# Fitting a minibinder to a nitroreductase

The surface in question lies at the N-terminal end of a nitroreductase from Chloroflexota: a helical stretch bearing phenylalanine, valine and isoleucine side chains, followed by a loop rich in glycine and basic residues. The binder is a 66-residue miniprotein with two helices joined by a loop.

Target sequence: MQFRFNVIRVISKIHGYIYSGSGGRIGKKLGNQDIALLTTIGRKSGKRRNVPLAVIGHEEKYLIIGSFGGSPVHPAWFLNVESNPDVQIRLGSKVINASASIIRKSDDEYEKLWNKAVSVYQGFDSYKRATDREIPIIVLSPEN

Starting binder: QEEEERSAERLRRLLAEFQRFQRIFIKELVEEAEKSDDEDAEEAIFLAELYFMFTEQEFYEELEAQ

Computed backbone of the complex, before any changes:
């Protein structure tokens, strides 16, 4: 089965429904300026690996949520970050070198950052309820 | 003012439907990915999350403008 084609088909139908139902106010233009390209070093290959992710701005840093849709396993990019915290973020034409810090559920600031993420996208709570995996929060600190 | 309140109410209802679509679709996609060792499944989940997150943000912005 080709998951990508199935996702595109379903999303197109949902998008059409939302666009029509909102009178064209929702979904007439989806910019990609808020989409980040995260570059990590593959933990097995040592090669650069790119993944498109959303980032949340936070105090001149960026948050990435390792939600992976509520999957019981961590996404590959998270495992790469655990192995090598030196990453790159591309935001449009801007490329930023950053150092990753992993915030786990046991850390004092986890709840605060989680609540901030949910304020941006309620679906993070849905993903958290869907799994027993402790979803990590990654704080990216831009380097000089 | 009354038109703005009715418009906001319609948008909130549409957002609730959208969030229901998100919950159902993401759950099904993750469950299908667990049955398959397809690298496309991981990327498909990321793309779906991006779409739902950005579109939900658009709803919030439009509701604040009301």
């Amino acid at each position: 089965m080709q998951f990508r084609f199935n996702v595109i088909r379903v999303i197109s139908k949902i998008h059409g429904y939302i666009y029509s139902g909102s009178g064209g106010r929702i979904g007439k233009k989806l910019g990609n300026q808020d989409i980040a390209l995260l570059t990590t070093i593959g933990r097995k290959s040592g090669k650069r690996r790119n993944v498109p992710l959303a980032v949340i701005g936070h105090e001149e840093k960026y948050l990435i949520i390792g939600s992976f849709g509520g999957s019981p396993v961590h996404p590959a990019w998270f495992l790469n970050v655990e192995s090598n915290p030196d990453v790159q973020i591309r935001l449009g034409s801007k490329v930023i070198n950053a150092s990753a810090s992993i915030i786990r559920k046991s850390d004092d600031e986890y709840e605060k950052l989680w609540n901030k993420a949910v304020s941006v996208y309620q679906g993070f709570d849905s993903y958290k309820r869907a799994t027993d995996r402790e979803i990590p929060i990654i704080v990216l600190s831009p380097e000089n | 003012q009354e038109e703005e309140e009715r418009s906001a109410e319609r948008l909130r209802r549409l957002l609730a439907e959208f969030q229901r679509f998100q919950r159902i679709f993401i759950k099904e996609l993750v469950e299908e990915a667990e049955k398959s060792d397809d690298e496309d499944a991981e990327e498909a989940i990321f793309l779906a999350e991006l779409y739902f997150m950005f579109t939900e943000q658009e709803f919030y912005e439009e509701l604040e403008a009301q």

Every structure here is a prediction, and every verdict on binding is inferred from those structures, not measured. Mutations are always in the binder. Each variant is built on and compared with the template, the best design so far. The first template is the starting binder, which the modelling cannot place reliably on the target.

## Variant 1

Problem: What does Glu34→Gln + Ala48→Pro + Tyr51→Arg, spanning both helices, do?

Solution: It underperforms in silico, so the template stays. Neither design has a dependable placement, and contacts cannot explain the loss. Proline tends to disrupt helices, which makes it a suspect, though it is not tested alone.

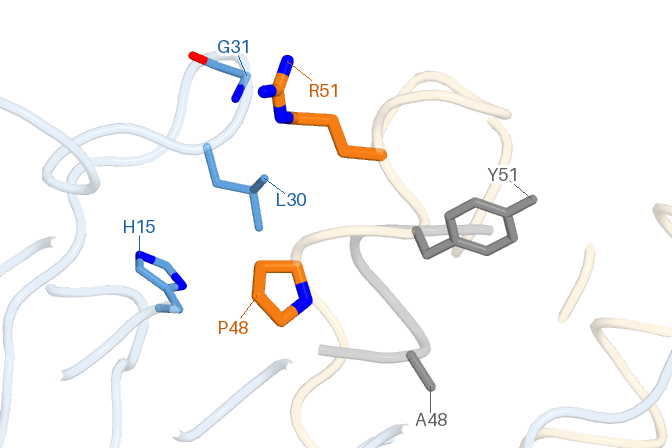
Tyr51→Arg and Ala48→Pro near target His15, Leu30 and Gly31, with old side chains gray, new ones orange and target residues blue. Throughout, dashed lines are the polar contacts of just the one model drawn; the text counts only contacts that most of the models share.

## Variant 2

Problem: How does Phe52→Lys, in the second helix, fare?

Solution: It ties with the template in silico and is not kept. A flexible, charged chain replaces the aromatic ring but finds no consistent partner on the target.

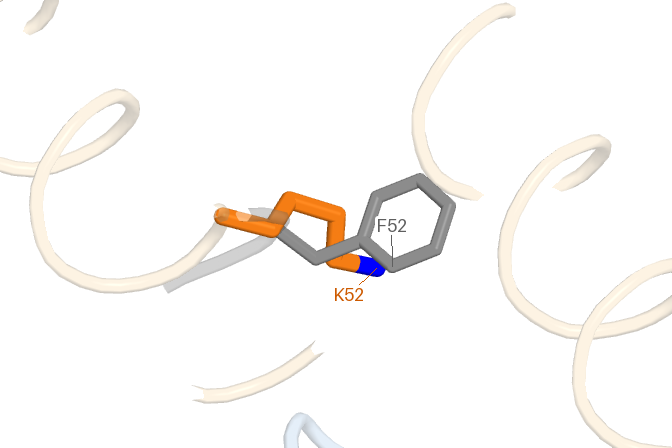
Phe52→Lys, with no target residue close enough to draw.

## Variant 3

Problem: What follows from Phe54→Gln, also in the second helix?

Solution: Performance in silico is about level, and the template stands. Glutamine offers hydrogen bonds that phenylalanine cannot, but the binder's position remains uncertain.

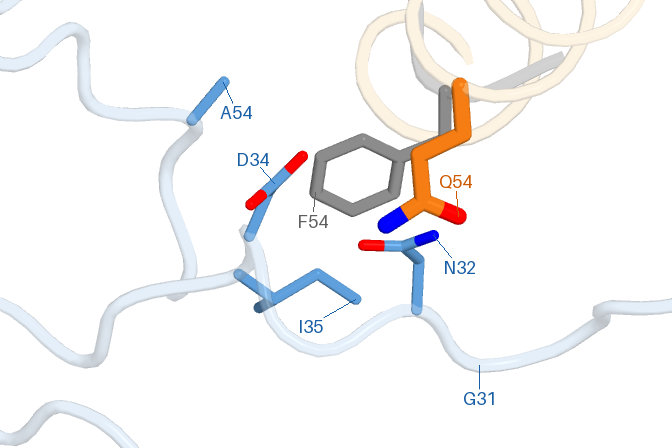
Phe54→Gln near target Gly31, Asn32, Asp34, Ile35 and Ala54.

## Variant 4

Problem: What is the effect of Glu17→Phe in the first helix?

Solution: There is little change in silico, so the mutation is dropped. Trading a charge for a hydrophobic ring leaves the binding mode unresolved.

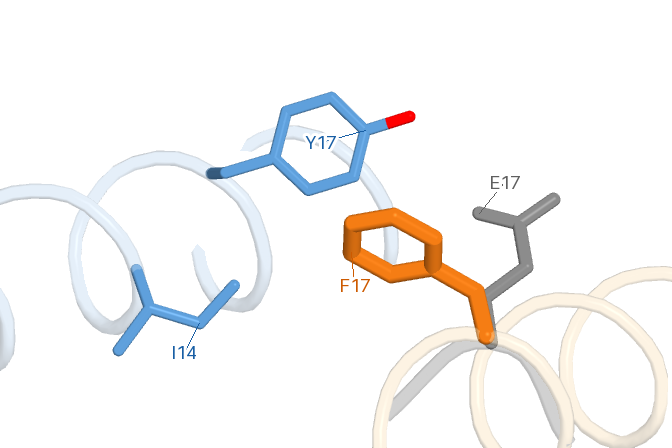
Glu17→Phe near target Ile14 and Tyr17.

## Variant 5

Problem: How does Phe18→Tyr + Tyr51→Ile + Phe52→Tyr compare?

Solution: The variant underperforms in silico and is discarded. Two rings gain hydroxyls, while another gives way to a branched chain. With no trustworthy complex before or after, the cause is unclear.

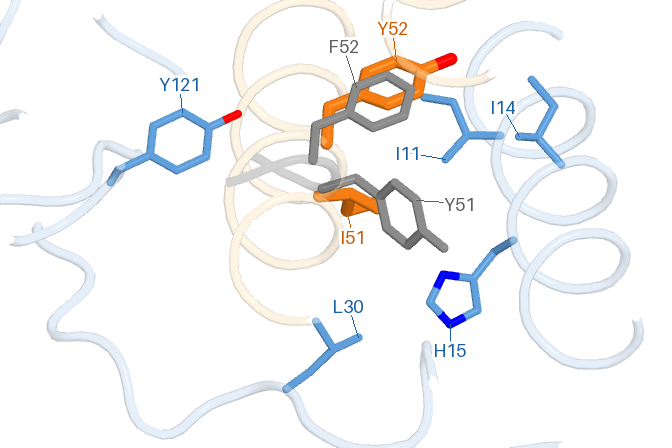
Tyr51→Ile and Phe52→Tyr near target Ile11, Ile14, His15, Leu30 and Tyr121.

## Variant 6

Problem: What does Tyr60→Trp, late in the second helix, bring?

Solution: In silico it roughly matches the template, which remains. The larger ring system does not settle where the binder sits.

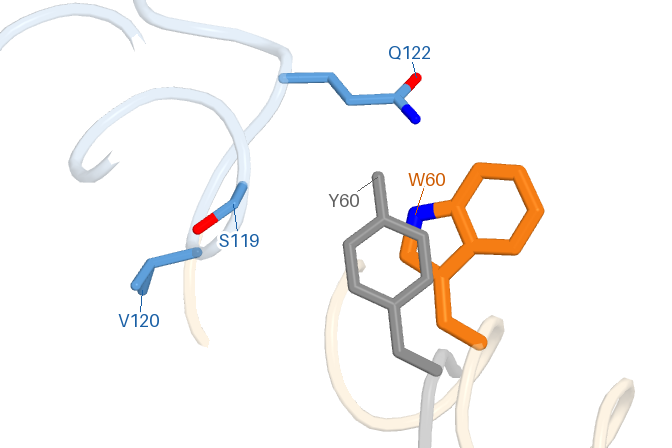
Tyr60→Trp near target Ser119, Val120 and Gln122.

## Variant 7

Problem: What happens with Glu32→Asp, near the end of the first helix?

Solution: The result is a draw in silico, and Glu32 stays. The shorter acid rests against target Phe3, where no reliable contact could be assigned before, but this brings no clear gain.

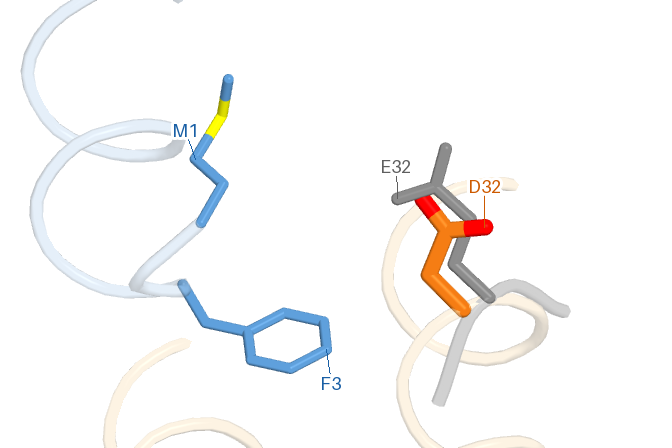
Glu32→Asp near target Met1 and Phe3.

## Variant 8

Problem: What comes of Leu29→Ala + Asp38→His, in the first helix and the loop?

Solution: This pair outperforms the template by a wide margin in silico and replaces it. The binder now has a well-defined position, with Ala29 grazing target Phe3 and His38 lying against the same ring. Alanine may make room for Phe3, and histidine plausibly suits an aromatic neighbor better than aspartate does. Neither mutation is isolated, so they share the credit.

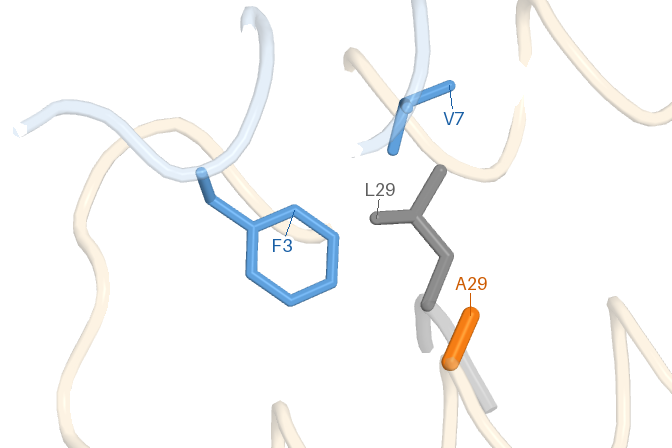
Leu29→Ala beside target Phe3 and Val7.

## Variant 9

Problem: How does the new template respond to Leu11→Phe + Ala44→Val + Tyr51→Asp?

Solution: The variant underperforms badly in silico and is rejected. In the template, binder Leu11 meets target Ile26, binder Ala44 meets target Phe3, Arg4 and Val7, and binder Tyr51 covers target Ile11, His15 and Leu30. The variant has no reliable placement. Putting aspartate's charge against that largely hydrophobic patch is a plausible cause, though the other mutations may contribute.

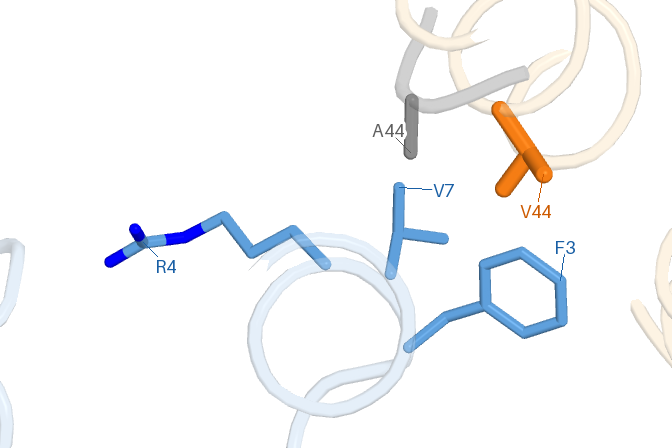
Ala44→Val overlaid near target Phe3, Arg4 and Val7.

## Variant 10

Problem: What does Ala44→Trp do on its own?

Solution: It performs about equally in silico and is not adopted. Tryptophan keeps alanine's contacts with target Phe3, Arg4 and Val7 and reaches Ile8. Meanwhile, binder Asp40 loses its contact with target Phe3 and its hydrogen bond to the Arg4 backbone. The position accepts bulk, but gains and losses seem to cancel.

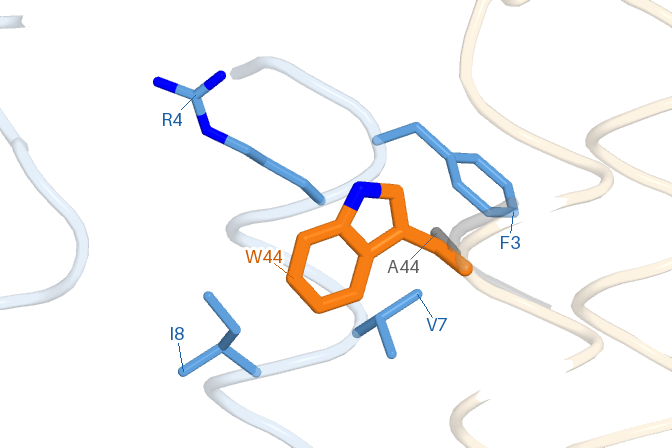
Ala44→Trp beside target Phe3, Arg4, Val7 and Ile8.

## Variant 11

Problem: Where does Ala29→Phe + His38→Val + Phe59→Thr lead?

Solution: It underperforms severely in silico, leaving the template in place. The defined binding mode disappears. Binder Ala29 and His38 had flanked target Phe3, while binder Phe59 lay across target Ile18 and Ile26. Crowding near Phe3 and lost hydrophobic cover at the other end could both matter.

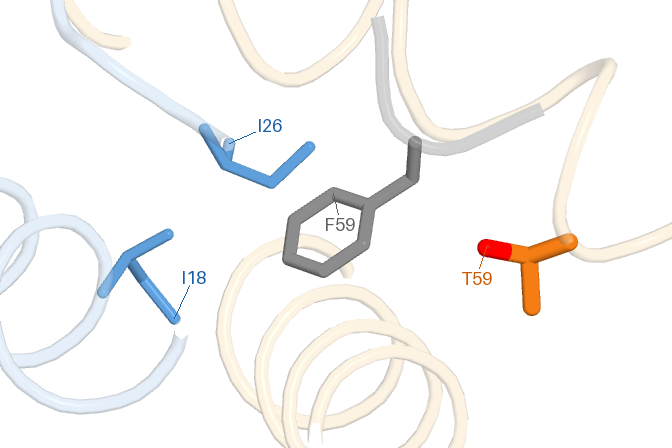
Phe59→Thr overlaid near target Ile18 and Ile26.

## Variant 12

Problem: What about Phe25→Val + Ala33→Gly, both in the first helix?

Solution: The pair underperforms in silico and is set aside. Phe25 sat firmly against target Val7 and Val10, whereas valine only brushes Val10 and Ile14. Glycine loosens alanine's contact with target Phe3. Binder Asp40 and Ile45 also lose target Phe3, and binder Ala44 loses target Val7. The smaller residues apparently leave this end underfilled.

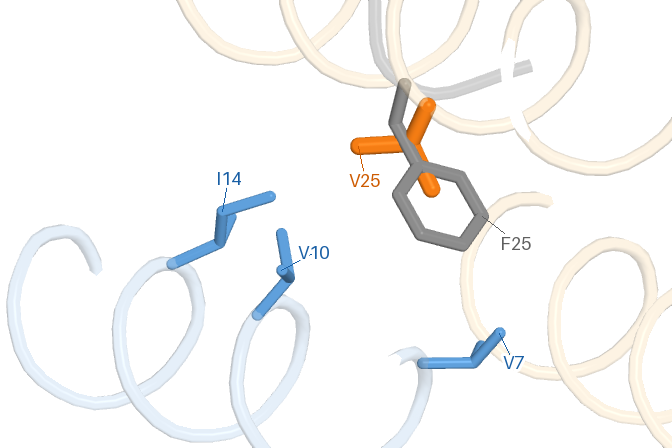
Phe25→Val near target Val7, Val10 and Ile14.

## Variant 13

Problem: How does Leu14→Ile + Ala48→Val, one mutation per helix, turn out?

Solution: In silico it underperforms by a long way, so the template holds. Binder Leu14 had nestled among target Tyr17, Ile18, Gly21 and Ser22, and binder Ala48 against target Ile11. Now the complex is uncertain. Both replacements stay hydrophobic but branch next to the backbone, suggesting that shape matters at one or both sites.

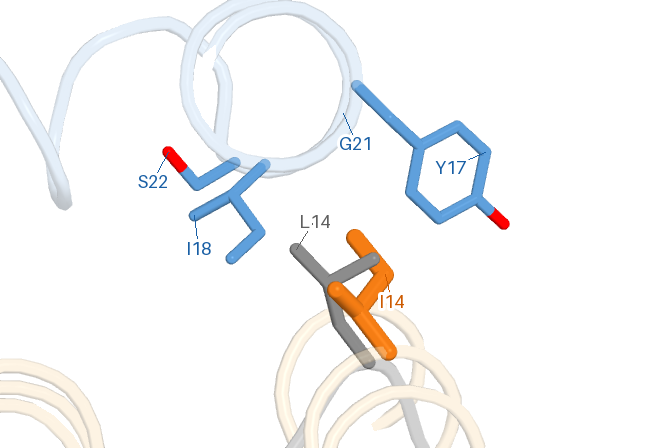
Leu14→Ile near target Tyr17, Ile18, Gly21 and Ser22.

## Variant 14

Problem: What is the result of Leu11→Phe + Ala48→Gly + Glu62→Leu?

Solution: This set heavily underperforms in silico and is dropped. Binder Leu11 touched target Ile26, binder Ala48 touched target Ile11, and binder Glu62 lay along target Arg25 and Ile26. The variant cannot be placed with confidence. Leucine removes an acid beside an arginine, glycine can weaken a helix, and phenylalanine adds bulk, so any of them might be responsible.

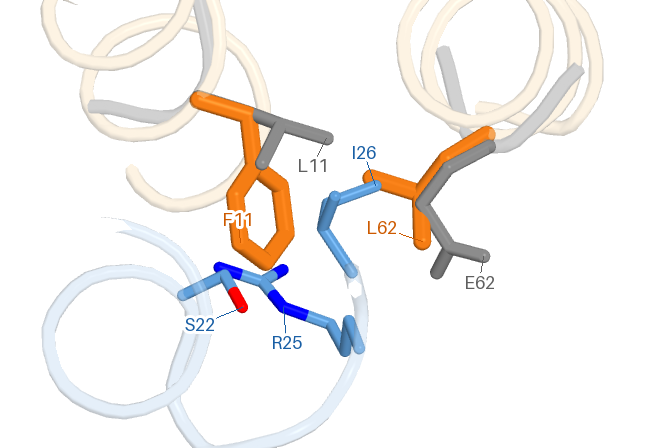
Glu62→Leu and Leu11→Phe overlaid near target Ser22, Arg25 and Ile26.

## Variant 15

Problem: How does Leu14→Glu + Phe21→Gly + Phe59→Tyr perform?

Solution: It greatly underperforms in silico, and the template is unchanged. Binder Leu14 and Phe59 shared target Ile18, while binder Phe21 covered target Ile14 and Tyr17. Adding a charge, removing a ring and adding a hydroxyl probably erode this hydrophobic cluster together, and no dependable placement survives.

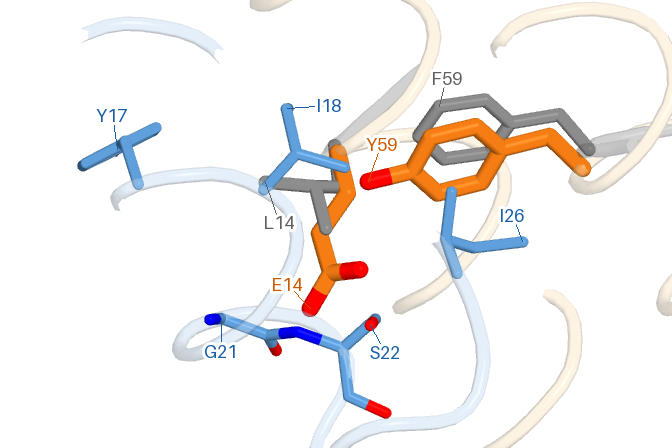
Leu14→Glu and Phe59→Tyr overlaid near target Tyr17, Ile18, Gly21, Ser22 and Ile26.

## Variant 16

Problem: What does Phe25→Leu + His38→Arg produce?

Solution: The variant underperforms sharply in silico and is not retained. The binder shifts. Leu25 meets target Val10 and Ile11 rather than Val7 and Val10, and Arg38 leaves target Phe3 to skim Phe68, Val73 and His74. Binder Asp40 and Ile45 lose target Phe3 too, and binder Phe52 loses target Ile11.

Binder Gln22 gains a hydrogen bond to target Tyr127, while binder Arg23 and Ile26 reach target Ser126 and Gly69, respectively. These new contacts apparently cannot make up for those lost.

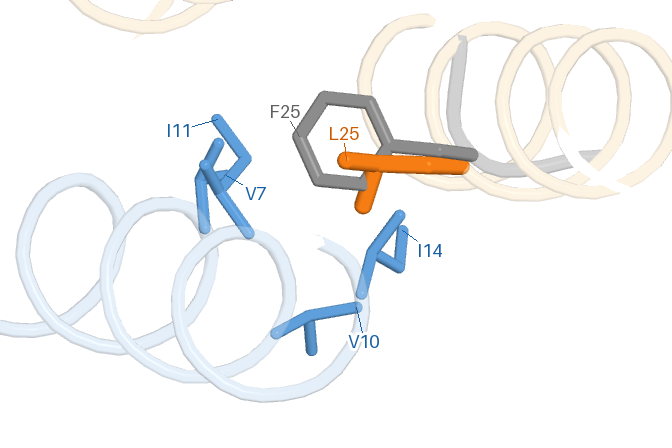
Phe25→Leu overlaid near target Val7, Val10, Ile11 and Ile14.

## Variant 17

Problem: What happens with Tyr51→Phe + Phe54→Gln + Glu58→Gln, along the second helix?

Solution: The trio outperforms the template in silico and is carried forward. Phe51 keeps tyrosine's contacts with target Ile11, His15 and Leu30. Phe54 had no consistent partner, but Gln54 hydrogen-bonds to the backbone of target Gly31. Gln58 keeps glutamate's contact with target Ile26 and its bond to the Gly27 backbone, and adds a bond to the Lys29 backbone. Binder Phe25 also gains target Ile11.

Glutamine can both donate and accept hydrogen bonds, which plausibly suits an exposed loop backbone. Still, no single mutation earns the credit: Phe54→Gln alone made little difference on the starting binder.

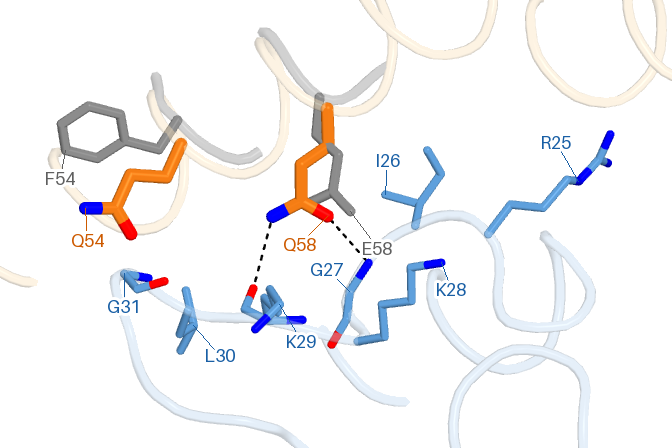
Glu58→Gln and Phe54→Gln beside the target loop from Arg25 to Gly31.

## Variant 18

Problem: How does Glu17→Ile + Ala44→Val compare with this template?

Solution: It underperforms in silico, and both mutations are left behind. Binder Glu17 lay against target Tyr17 and hydrogen-bonded to it, whereas isoleucine makes only a glancing contact. Val44 keeps target Phe3 and Val7 and adds Arg4. The lost bond is a reasonable explanation, though valine's poor fit to helices may contribute. Size alone at position 44 is unlikely, since tryptophan was tolerated.

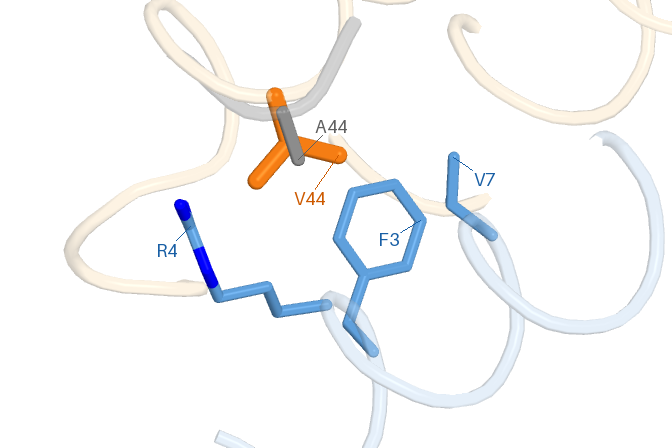
Ala44→Val beside target Phe3, Arg4 and Val7.

## Variant 19

Problem: What does Thr55→Ile, in the second helix, do?

Solution: Isoleucine outperforms threonine in silico, and this variant becomes the template. Thr55 only lightly touched target Ile18, Ile26 and Leu30. Ile55 presses against Leu30, and binder Gln54 now does so as well. Both side chains branch alike, so the gain probably comes from replacing a hydroxyl with a longer hydrocarbon arm in hydrophobic surroundings.

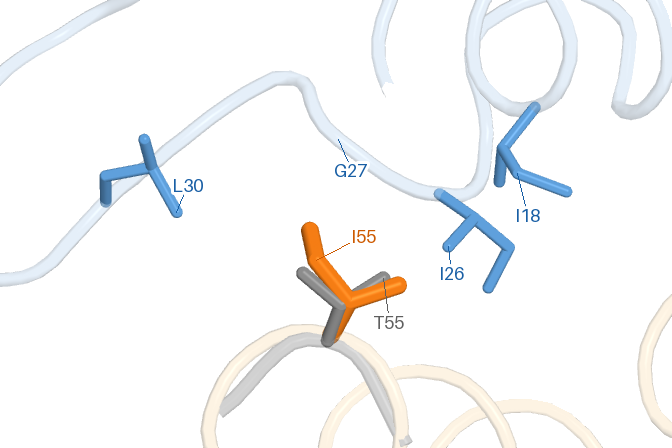
Thr55→Ile near target Ile18, Ile26, Gly27 and Leu30.

## What this target wants

The best design is variant 19, which carries Leu29→Ala + Asp38→His + Tyr51→Phe + Phe54→Gln + Thr55→Ile + Glu58→Gln. It far outperforms the starting binder in silico, and its interface is predicted with confidence.

Final binder: QEEEERSAERLRRLLAEFQRFQRIFIKEAVEEAEKSDHEDAEEAIFLAELFFMQIEQQFYEELEAQ

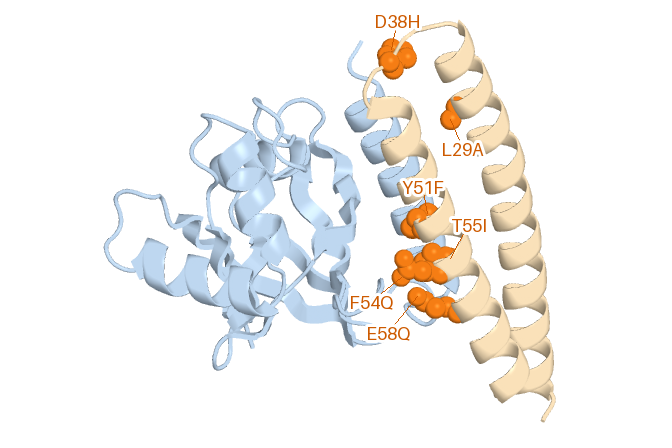
The final complex, with the target pale blue, the binder pale orange and side chains that differ from the start as orange spheres.

The predictions favor a close enclosure for target Phe3, formed by binder Glu32, Ala33, His38, Ala41, Ala44 and Ile45, with a small residue at 29. Along the target helix they favor hydrophobic cover: binder Leu14, aromatic rings at 18, 21, 25, 51, 52 and 59, and a compact Ala48. Binder Ile55 extends that cover to target Leu30.

At the edges, the modelled interface uses polar partners. Binder Gln54 and Gln58 hydrogen-bond to the target loop's backbone, and binder Asp40 to the backbone of target Arg4. Binder Glu17 bonds to target Tyr17. Target Arg25 takes a hydrogen bond from binder Ser7 and a salt bridge from binder Glu62.

The predictions disfavor variants that put charge at binder positions 14 or 51, shrink the rings at 21, 25 or 59, or replace Ala48, His38 or the acids at 17 and 62 once a binding mode is established. Because those mutations all come in combinations, they are cautions rather than rules for single positions.